# Designing a minibinder for a Microvirga metalloprotease inhibitor

The target is an AprI/Inh family metalloprotease inhibitor from Microvirga, or possibly one domain of it.

Target sequence: MISKDDPGPPAPSAGPAHESPPGVFTAPKRASSFAGSWRATDSKGVSCTIHLSSVSSLDLYKASISKCASESLRNVNTWSFSPDRIVLFSRGSEIAQLSGTEASLRGTLGTSGLALTMTR

Starting binder: NLRRKRREIERFLRSLPRRDREDFFRLLRRMLRIMNPGAAEGGEFSDEDFGDIYFIYQRYRRAYYRRLRRRQQ

The predicted pose of the binder on its target:
């Protein structure tokens, strides 16, 4: 005896593909979405804590560094945001560019070419 | 090279309405304090500070002309 029960209420709209369509459903991110403390580690395992502040204007924001073994990152003092990247600066010189999510950023150190990951 | 960059900033500031020029200096002081807290505490700016000043100026100028273009459109 074969019986087919279908007791379910209607499903919500089908979710999905595991990625959203480009542009329409990706809300613009803001610099504040990336603010806070991060652990930055290069491909040699050298790490720093980087604090990204949402304090400032002109799309240039305060950053500070602590617990830092990296000579490249030690003097980072500001950062900027655009929809597709974060840039770290030391006194106007670009130190790194990164992209990714609000929990995991990847990029490179500009001086050495080493891979850099920021997580939190 | 500093003389040329200094003249560039001066030409830009002369082209601004007084309100916008005052706004620039207010933002400049705030940003310098963020970038180098010791530099703005009543001393003369060093040549090292001028790199920071020129960097802030370039970002301000870009944003200023972006705003003007939006208003014209």
């Amino acid at each position: 005896m074969i019986s087919k029960d279908d007791p379910g209420p209607p499903a919500p709209s089908a979710g999905p593909a595991h990625e959203s369509p480009p542009g329409v459903f990706t809300a613009p991110k803001r610099a504040s979405s990336f603010a806070g403390s991060w652990r930055a580690t290069d491909s040699k395992g050298v790490s720093c804590t980087i604090h990204l502040s949402s304090v400032s204007s002109l799309d240039l924001y305060k950053a500070s560094i602590s617990k830092c073994a990296s000579e490249s990152l030690r003097n980072v003092n500001t950062w900027s945001f655009s929809p597709d990247r974060i840039v770290l600066f030391s006194r106007g010189s670009e130190i790194a560019q990164l992209s990714g999510t609000e929990a995991s950023l990847r990029g490179t150190l500009g001086t050495s070419g080493l891979a850099l990951t920021m997580t939190r | 090279n500093l003389r040329r960059k200094r003249r560039e900033i001066e030409r830009f500031l002369r082209s601004l309405p007084r309100r916008d020029r005052e706004d620039f200096f207010r933002l400049l002081r705030r940003m310098l304090r963020i970038m180098n807290p010791g530099a703005a505490e009543g001393g003369e700016f060093s040549d090292e500070d001028f790199g920071d000043i020129y960097f802030i100026y370039q970002r301000y100028r870009r944003a200023y002309y972006r705003r003007l273009r939006r208003r014209q459109q």

All structures and outcomes here are computed rather than measured, so real binding may differ.

## Step 1

The starting binder is our parent, the design each variant must beat. Its Met31 and Arg59 rest against the target's Leu60, Arg59 also hydrogen-bonds to the target's Asp59 backbone, and Glu48 grazes the target's Arg91. What do Met31 to His, Glu48 to Gln and Arg59 to Lys do to binding?

They weaken predicted binding, leaving no reliable placement. Lysine keeps the charge but may not reproduce arginine's hydrogen bonding.

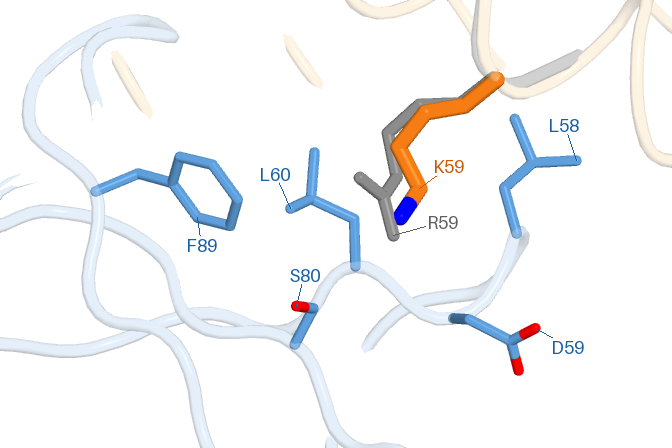
Arg59 to Lys, overlaid on the parent's pose near target Asp59 and Leu60, with the old side chain gray, the new orange and target residues blue. The close-ups each come from a single predicted structure, whose polar contacts are dashed; the text follows the consensus of the predictions, so the two can differ.

## Step 2

Would Ile34 to Lys, Glu48 to Lys, Asp49 to Asn and Phe55 to Glu make the binder better? Ile34 touches the target's Lys62, both acids skim its Arg91, and Phe55 covers its Leu60, Phe89 and Gly92.

Probably not; it looks worse, and its position is uncertain. A carboxylate suits that greasy patch poorly, and the new lysines may repel the target's positive charges.

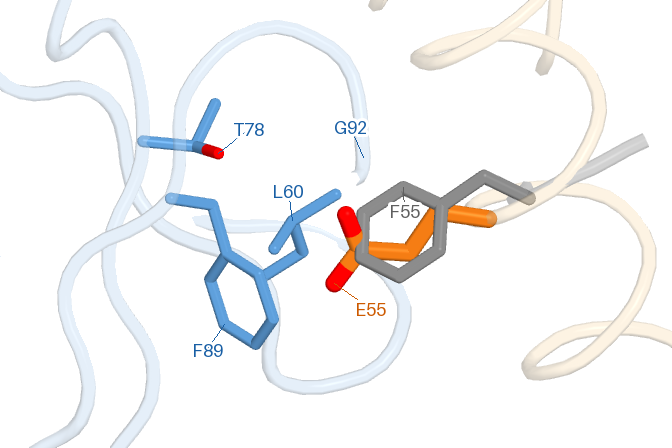
Phe55 to Glu, beside target Leu60, Phe89 and Gly92.

## Step 3

Met31 and Phe55 share the target's Leu60, while Asp52 forms a salt bridge with its Arg91. So if I introduce Met31 to Tyr, Asp52 to Asn and Phe55 to Val, does binding go down?

Yes, predicted binding drops, with no convincing complex. Valine may be too small to cover the ring's patch.

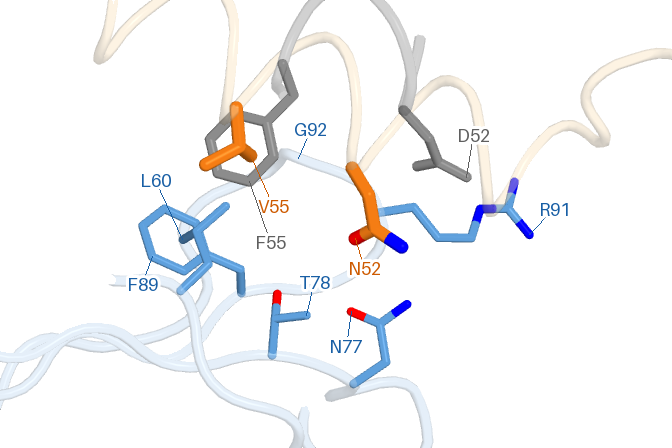
Phe55 to Val and Asp52 to Asn, near target Leu60, Phe89 and Arg91.

## Step 4

What do Arg30 to Val, Glu48 to Asp and Ile56 to Pro do to binding? The old residues only brush the target's Ser57, Arg91 and Leu58, respectively.

They are expected to weaken it, and no clear pose emerges. Such faint contacts explain little, but proline could distort the binder's third helix, which carries Phe55 and Arg59.

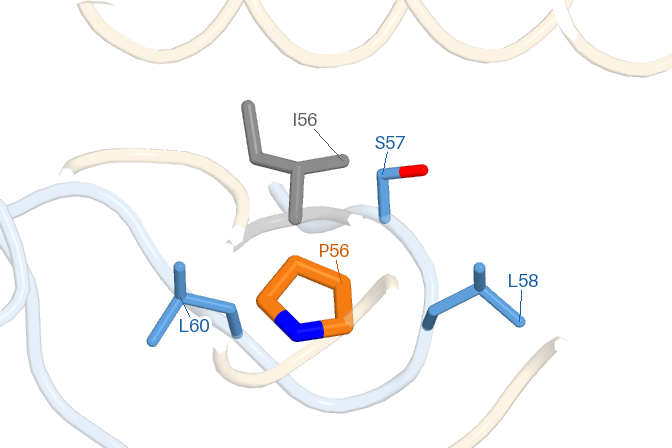
Ile56 to Pro, near target Ser57, Leu58 and Leu60.

## Step 5

Met35 lies against the target's Thr78 and Arg91 and makes a backbone hydrogen bond with its Asn77. Would Met35 to Tyr help, together with Glu48 to Asp near target Arg91 and Arg59 to Phe at target Asp59 and Leu60?

Probably not; the prediction is worse and the placement doubtful. Phenylalanine has no side-chain hydrogen-bond donor, and tyrosine may crowd methionine's spot.

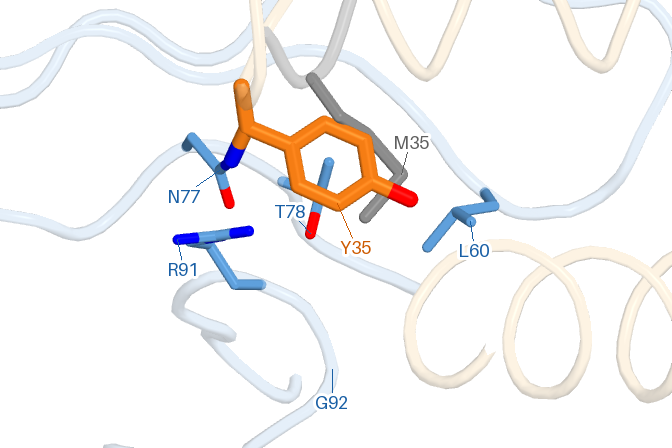
Met35 to Tyr, beside target Asn77, Thr78 and Arg91.

## Step 6

Arg30 skirts the target's Ser57, and Met31, Phe55 and Arg59 surround its Leu60. If I introduce Arg30 to Tyr, Met31 to Ala, Phe55 to Ala and Arg59 to Gly, does binding go down?

Yes, it falls in the model, which finds no dependable fit. Shrinking these side chains together probably uncovers the target's leucine.

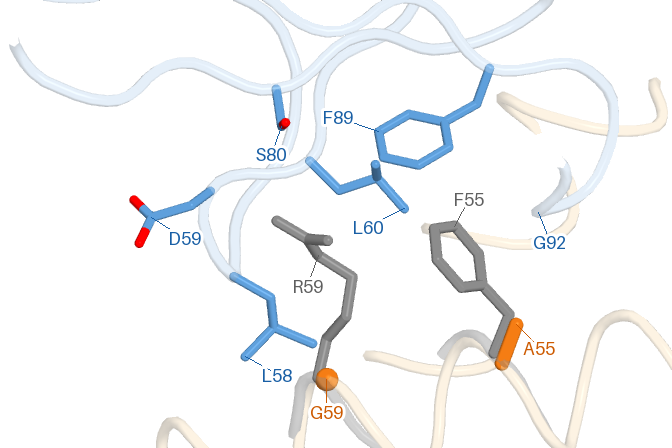
Phe55 to Ala and Arg59 to Gly, overlaid on the parent's pose around target Asp59, Leu60 and Phe89.

## Step 7

What do Ile34 to Phe, Asn36 to Tyr and Asp49 to Asn do to binding? Ile34 leans on the target's Lys62; the others hardly reach its Arg91.

Nothing notable; predicted binding holds steady. Phe34 adds contact with the target's Val55 and a backbone hydrogen bond with its Lys62. Tyr36 hydrogen-bonds to target Arg91, while Asn49 loses touch. Position 34 seems to have room for bulk, but we keep the parent.

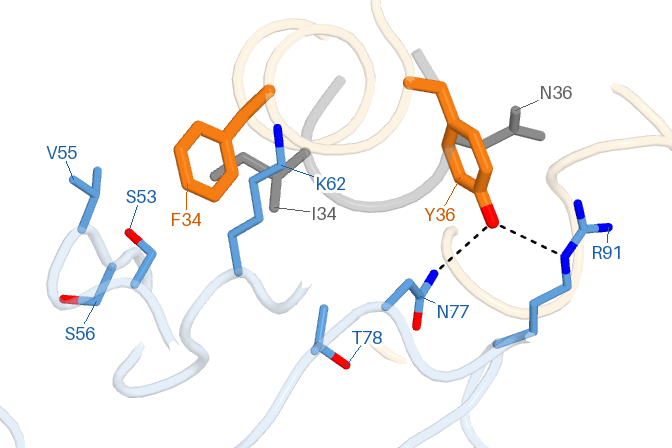
Ile34 to Phe and Asn36 to Tyr, near target Val55, Lys62 and Arg91.

## Step 8

Asn36 grazes the target's Arg91, Asp52 pairs with it, and Arg59 bonds to the target's Asp59 backbone. Would Asn36 to Thr, Asp52 to Met and Arg59 to Gly improve the binder?

Probably not; it looks worse, without a trustworthy pose. Glycine gives up arginine's contacts and may loosen the helix.

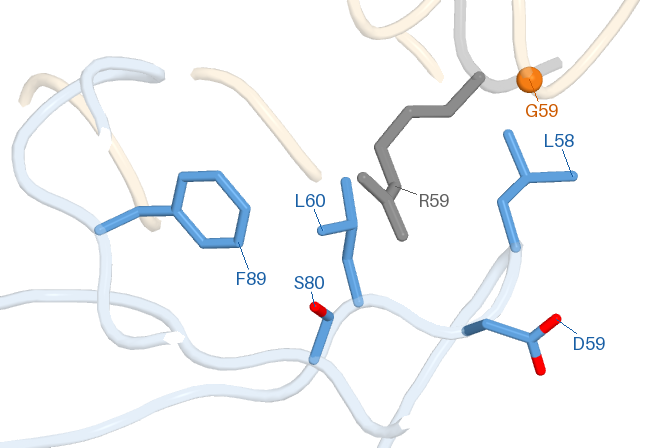
Arg59 to Gly, beside target Leu58, Asp59 and Leu60.

## Step 9

If I introduce Arg30 to Gln, Glu48 to Lys and Arg59 to Val, does binding go down? Arg30 and Glu48 skim the target's Ser57 and Arg91, respectively, and Arg59 engages its Asp59 and Leu60.

Yes, it is predicted to drop, and the docking is unresolved. Short, nonpolar valine presumably cannot replace arginine's reach or hydrogen bond.

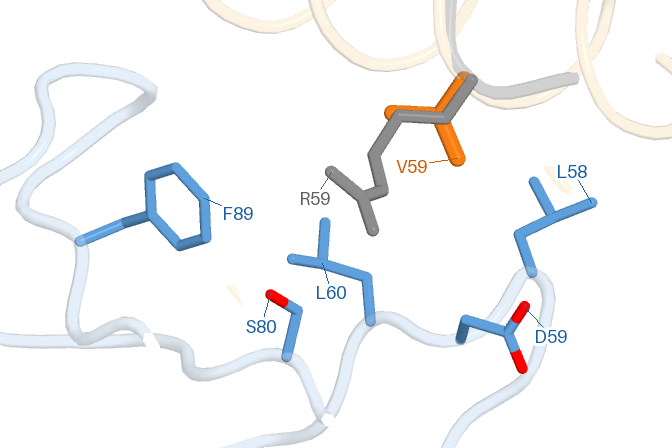
Arg59 to Val, overlaid on the parent's pose near target Asp59 and Leu60.

## Step 10

Met31 and Arg59 flank the target's Leu60, and Ile34 meets its Lys62. What do Met31 to Leu, Ile34 to Glu and Arg59 to Tyr do to binding?

Modelled binding weakens, with no settled arrangement. Glutamate could in principle pair with the target's lysine, but any benefit may be outweighed by losing arginine and isoleucine's nonpolar surface.

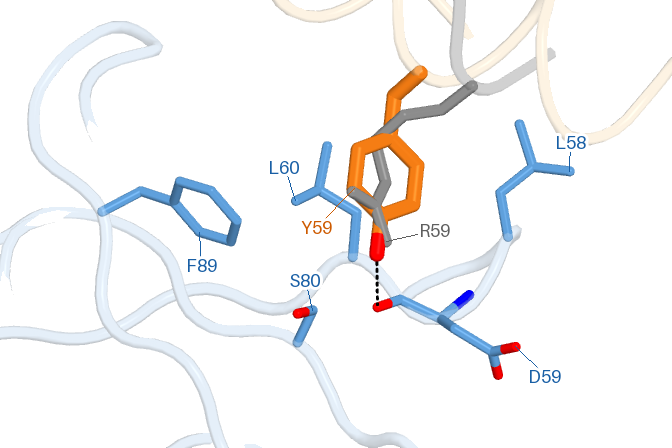
Arg59 to Tyr, beside target Asp59 and Leu60.

## Step 11

Would Asp52 to Asn, Phe55 to Lys and Arg59 to Lys make a better binder? Asp52 pairs with the target's Arg91, while the others lie over its Leu60.

Probably not; the prediction worsens and the placement is unreliable. Charge at position 55 is a likely liability, though Lys59 is also suspect.

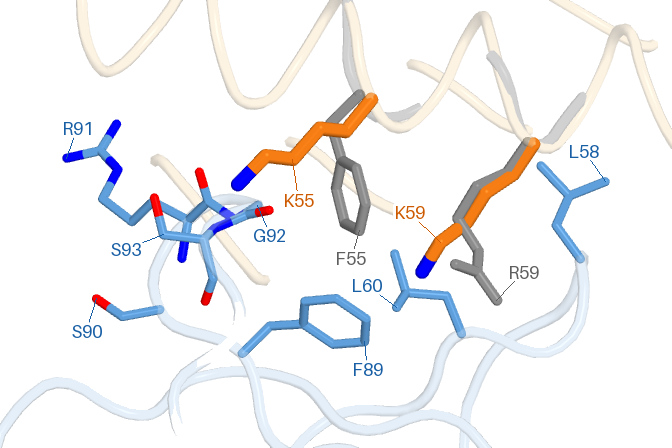
Phe55 to Lys and Arg59 to Lys, overlaid on the parent's pose near target Leu60, Phe89 and Arg91.

## Step 12

Glu48 brushes the target's Arg91, Ile56 brushes its Leu58, and Arg59 holds its Asp59 backbone. If I introduce Glu48 to Lys, Ile56 to Arg and Arg59 to Gln, does binding go down?

Yes, computed binding declines, and no firm pose appears. Glutamine can hydrogen-bond but may be too short, and a nearby arginine apparently does not compensate.

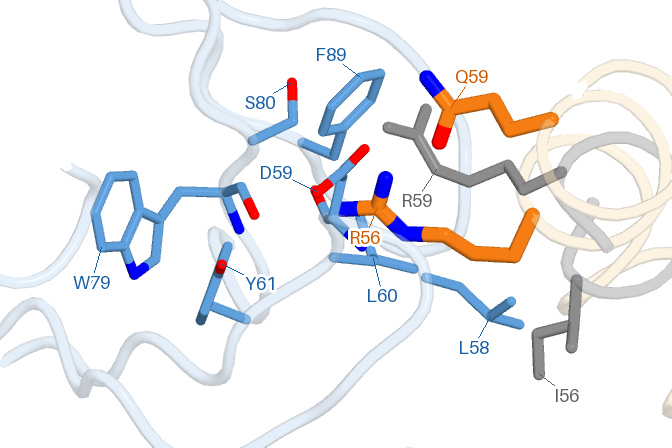
Arg59 to Gln and Ile56 to Arg, overlaid on the parent's pose near target Leu58, Asp59 and Leu60.

## Step 13

What do Met31 to Gln, Asn36 to Asp and Asp52 to Val do to binding? Met31 touches the target's Leu60, Asn36 skims its Arg91, and Asp52 salt-bridges that arginine.

Little changes in the prediction, so the parent stays. Gln31 still touches target Leu60 and hydrogen-bonds to target Ser57. Val52 rests against target Arg91 while Asp36 takes over the salt bridge, suggesting that the acid's location is flexible.

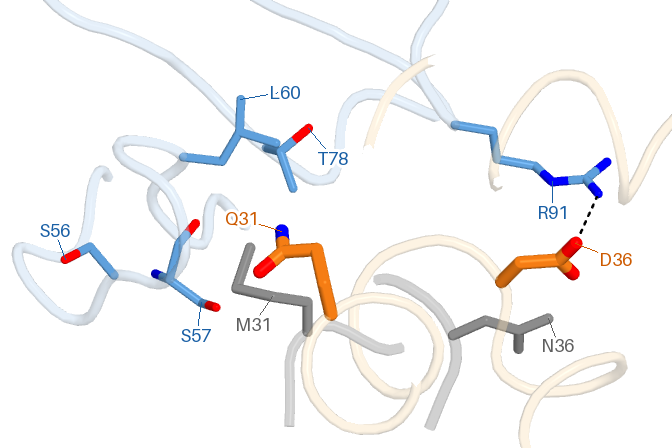
Met31 to Gln and Asn36 to Asp, near target Ser57, Leu60 and Arg91.

## Step 14

Leu27 and Arg30 hardly touch the target's Ser57, and Ala63 only grazes its Leu58. Would Leu27 to His, Arg30 to Ile and Ala63 to Leu make the binder better?

Probably, yes; it looks far better and becomes the parent. His27 hydrogen-bonds to target Ser57, and Ile30 settles against that serine. His27, Leu63, Met31 and Arg59 all now meet target Leu58. Met35 loses target Thr78 and Phe55 loses target Phe89, but enclosing this loop plausibly outweighs both. The three mutations share the credit.

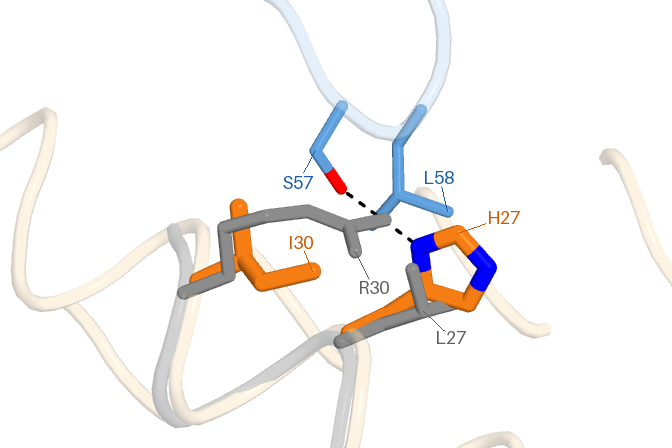
Leu27 to His and Arg30 to Ile at target Ser57 and Leu58, with the old binder overlaid on the new pose.

## Step 15

Ile34 now touches the target's Ser56 and Lys62, Met35 its Asn77 and Arg91, and Arg59 hydrogen-bonds to its Leu58 and Asp59 backbone. If I introduce Ile34 to Val, Met35 to Ile and Arg59 to Leu, does binding go down?

Yes, predicted binding drops sharply, with no credible placement. Leucine cannot make arginine's hydrogen bonds, and the other replacements may lack reach. We keep the parent.

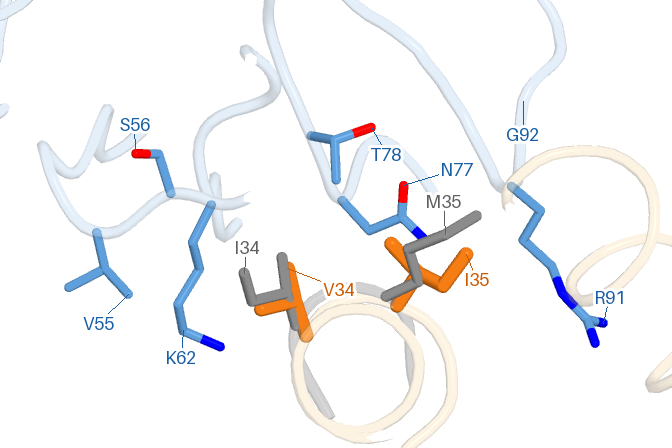
Ile34 to Val and Met35 to Ile, overlaid on the parent's pose near target Ser56, Lys62, Asn77 and Arg91.

## Step 16

What do Glu22 to Arg, Met31 to Ala and Ile34 to Met do to binding? Glu22 has no steady contact, Met31 lies along the target's Ser57, Leu58 and Leu60, and Ile34 meets its Ser56 and Lys62.

They strengthen predicted binding, giving a new parent. Arg22 stays clear and Ala31 just grazes target Ser57, but Met34 spreads across the target's Val55, Ser56, Leu60, Tyr61, Lys62 and Thr78. Alanine may make room for this flexible chain. Phe55 regains target Phe89, and Arg59 trades target Leu58 for a salt bridge with target Asp59. Ala31 also appeared in step 6, which suggests that its neighbors matter.

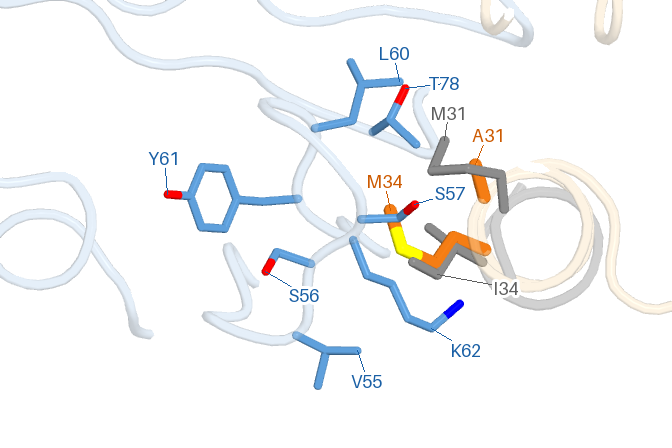
Ile34 to Met and Met31 to Ala, near target Val55, Ser57, Leu60 and Lys62.

## Step 17

Phe25 has no stable target contact, Glu48 skims the target's Arg91, Asp52 pairs with that arginine, and Tyr60 rests on the target's Leu58. Would Phe25 to Tyr, Glu48 to Gln, Asp52 to Ser and Tyr60 to Phe help?

Probably, yes; the prediction improves, and this becomes the parent. Tyr25 stays clear, Gln48 and Ser52 only brush target Arg91, and Phe60 keeps target Leu58. These contacts do not explain the gain, though the binder's Asp49 now supplies a salt bridge to target Arg91.

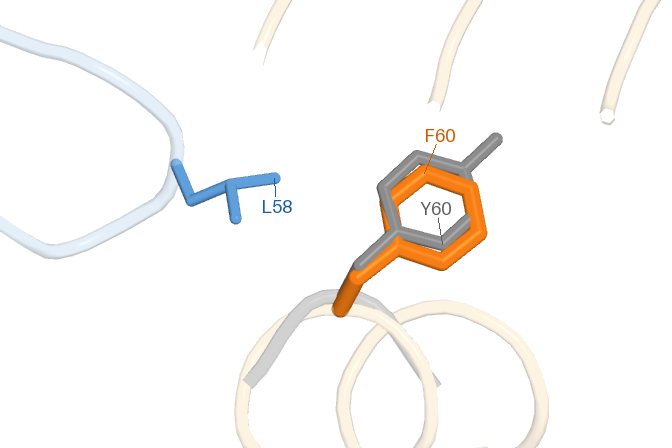
Tyr60 to Phe, beside target Leu58.

## Step 18

Lys5, Arg19 and Glu44 make no lasting contact with the target. If I introduce Lys5 to Arg, Arg19 to Ala and Glu44 to Asn, does binding go down?

No, it holds steady in the model. The replacements also stay off the interface, which likely explains why. The parent stays.

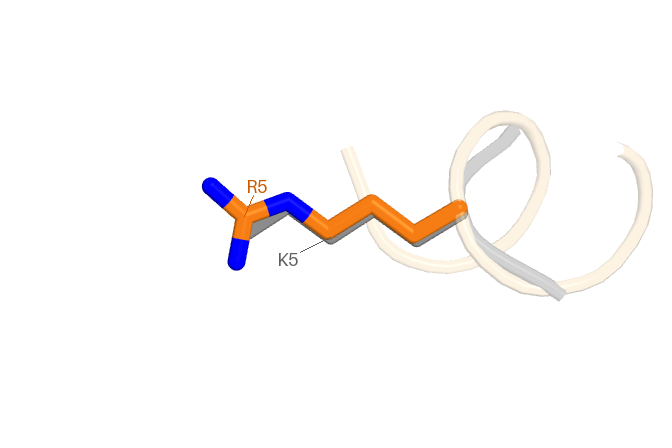
Lys5 to Arg, with the old binder overlaid on the new pose and no target residue close enough to draw.

## What this target wants

The best design comes from step 17 and also carries the mutations of steps 14 and 16. It is predicted to bind far better than the start, with a confidently modelled interface.

Final binder: NLRRKRREIERFLRSLPRRDRRDFYRHLRIALRMMNPGAAEGGEFSDQDFGSIYFIYQRFRRLYYRRLRRRQQ

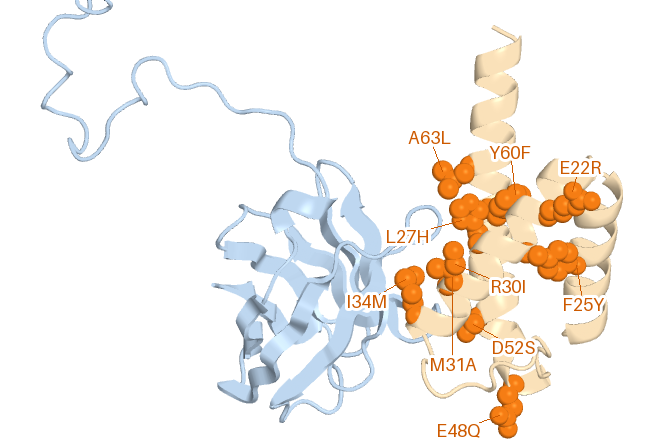
The final complex, with the target pale blue, the binder pale orange and side chains that differ from the start as orange spheres.

The predictions favor enclosing the target's loop from Val55 to Leu60. The binder's His27 hydrogen-bonds to target Ser57, with nonpolar Ile30 alongside, while His27, Phe60 and Leu63 surround target Leu58. Long, flexible Met34, paired with small Ala31, reaches from this loop to target Lys62 and Thr78. Met35 covers target Asn77, Thr78 and Arg91.

They also favor an aromatic ring at binder position 55, over target Leu60 and Phe89, and arginine at 59, facing target Asp59. Every variant replacing either fared worse, though always with other mutations present. An acid near target Arg91 recurs, but it need not sit at binder position 52.

The modelled results argue against small or charged residues at binder position 55, any tested substitute for Arg59, even lysine, and proline within the third helix. More tentatively, they discourage charge at binder position 34 and replacing Met35.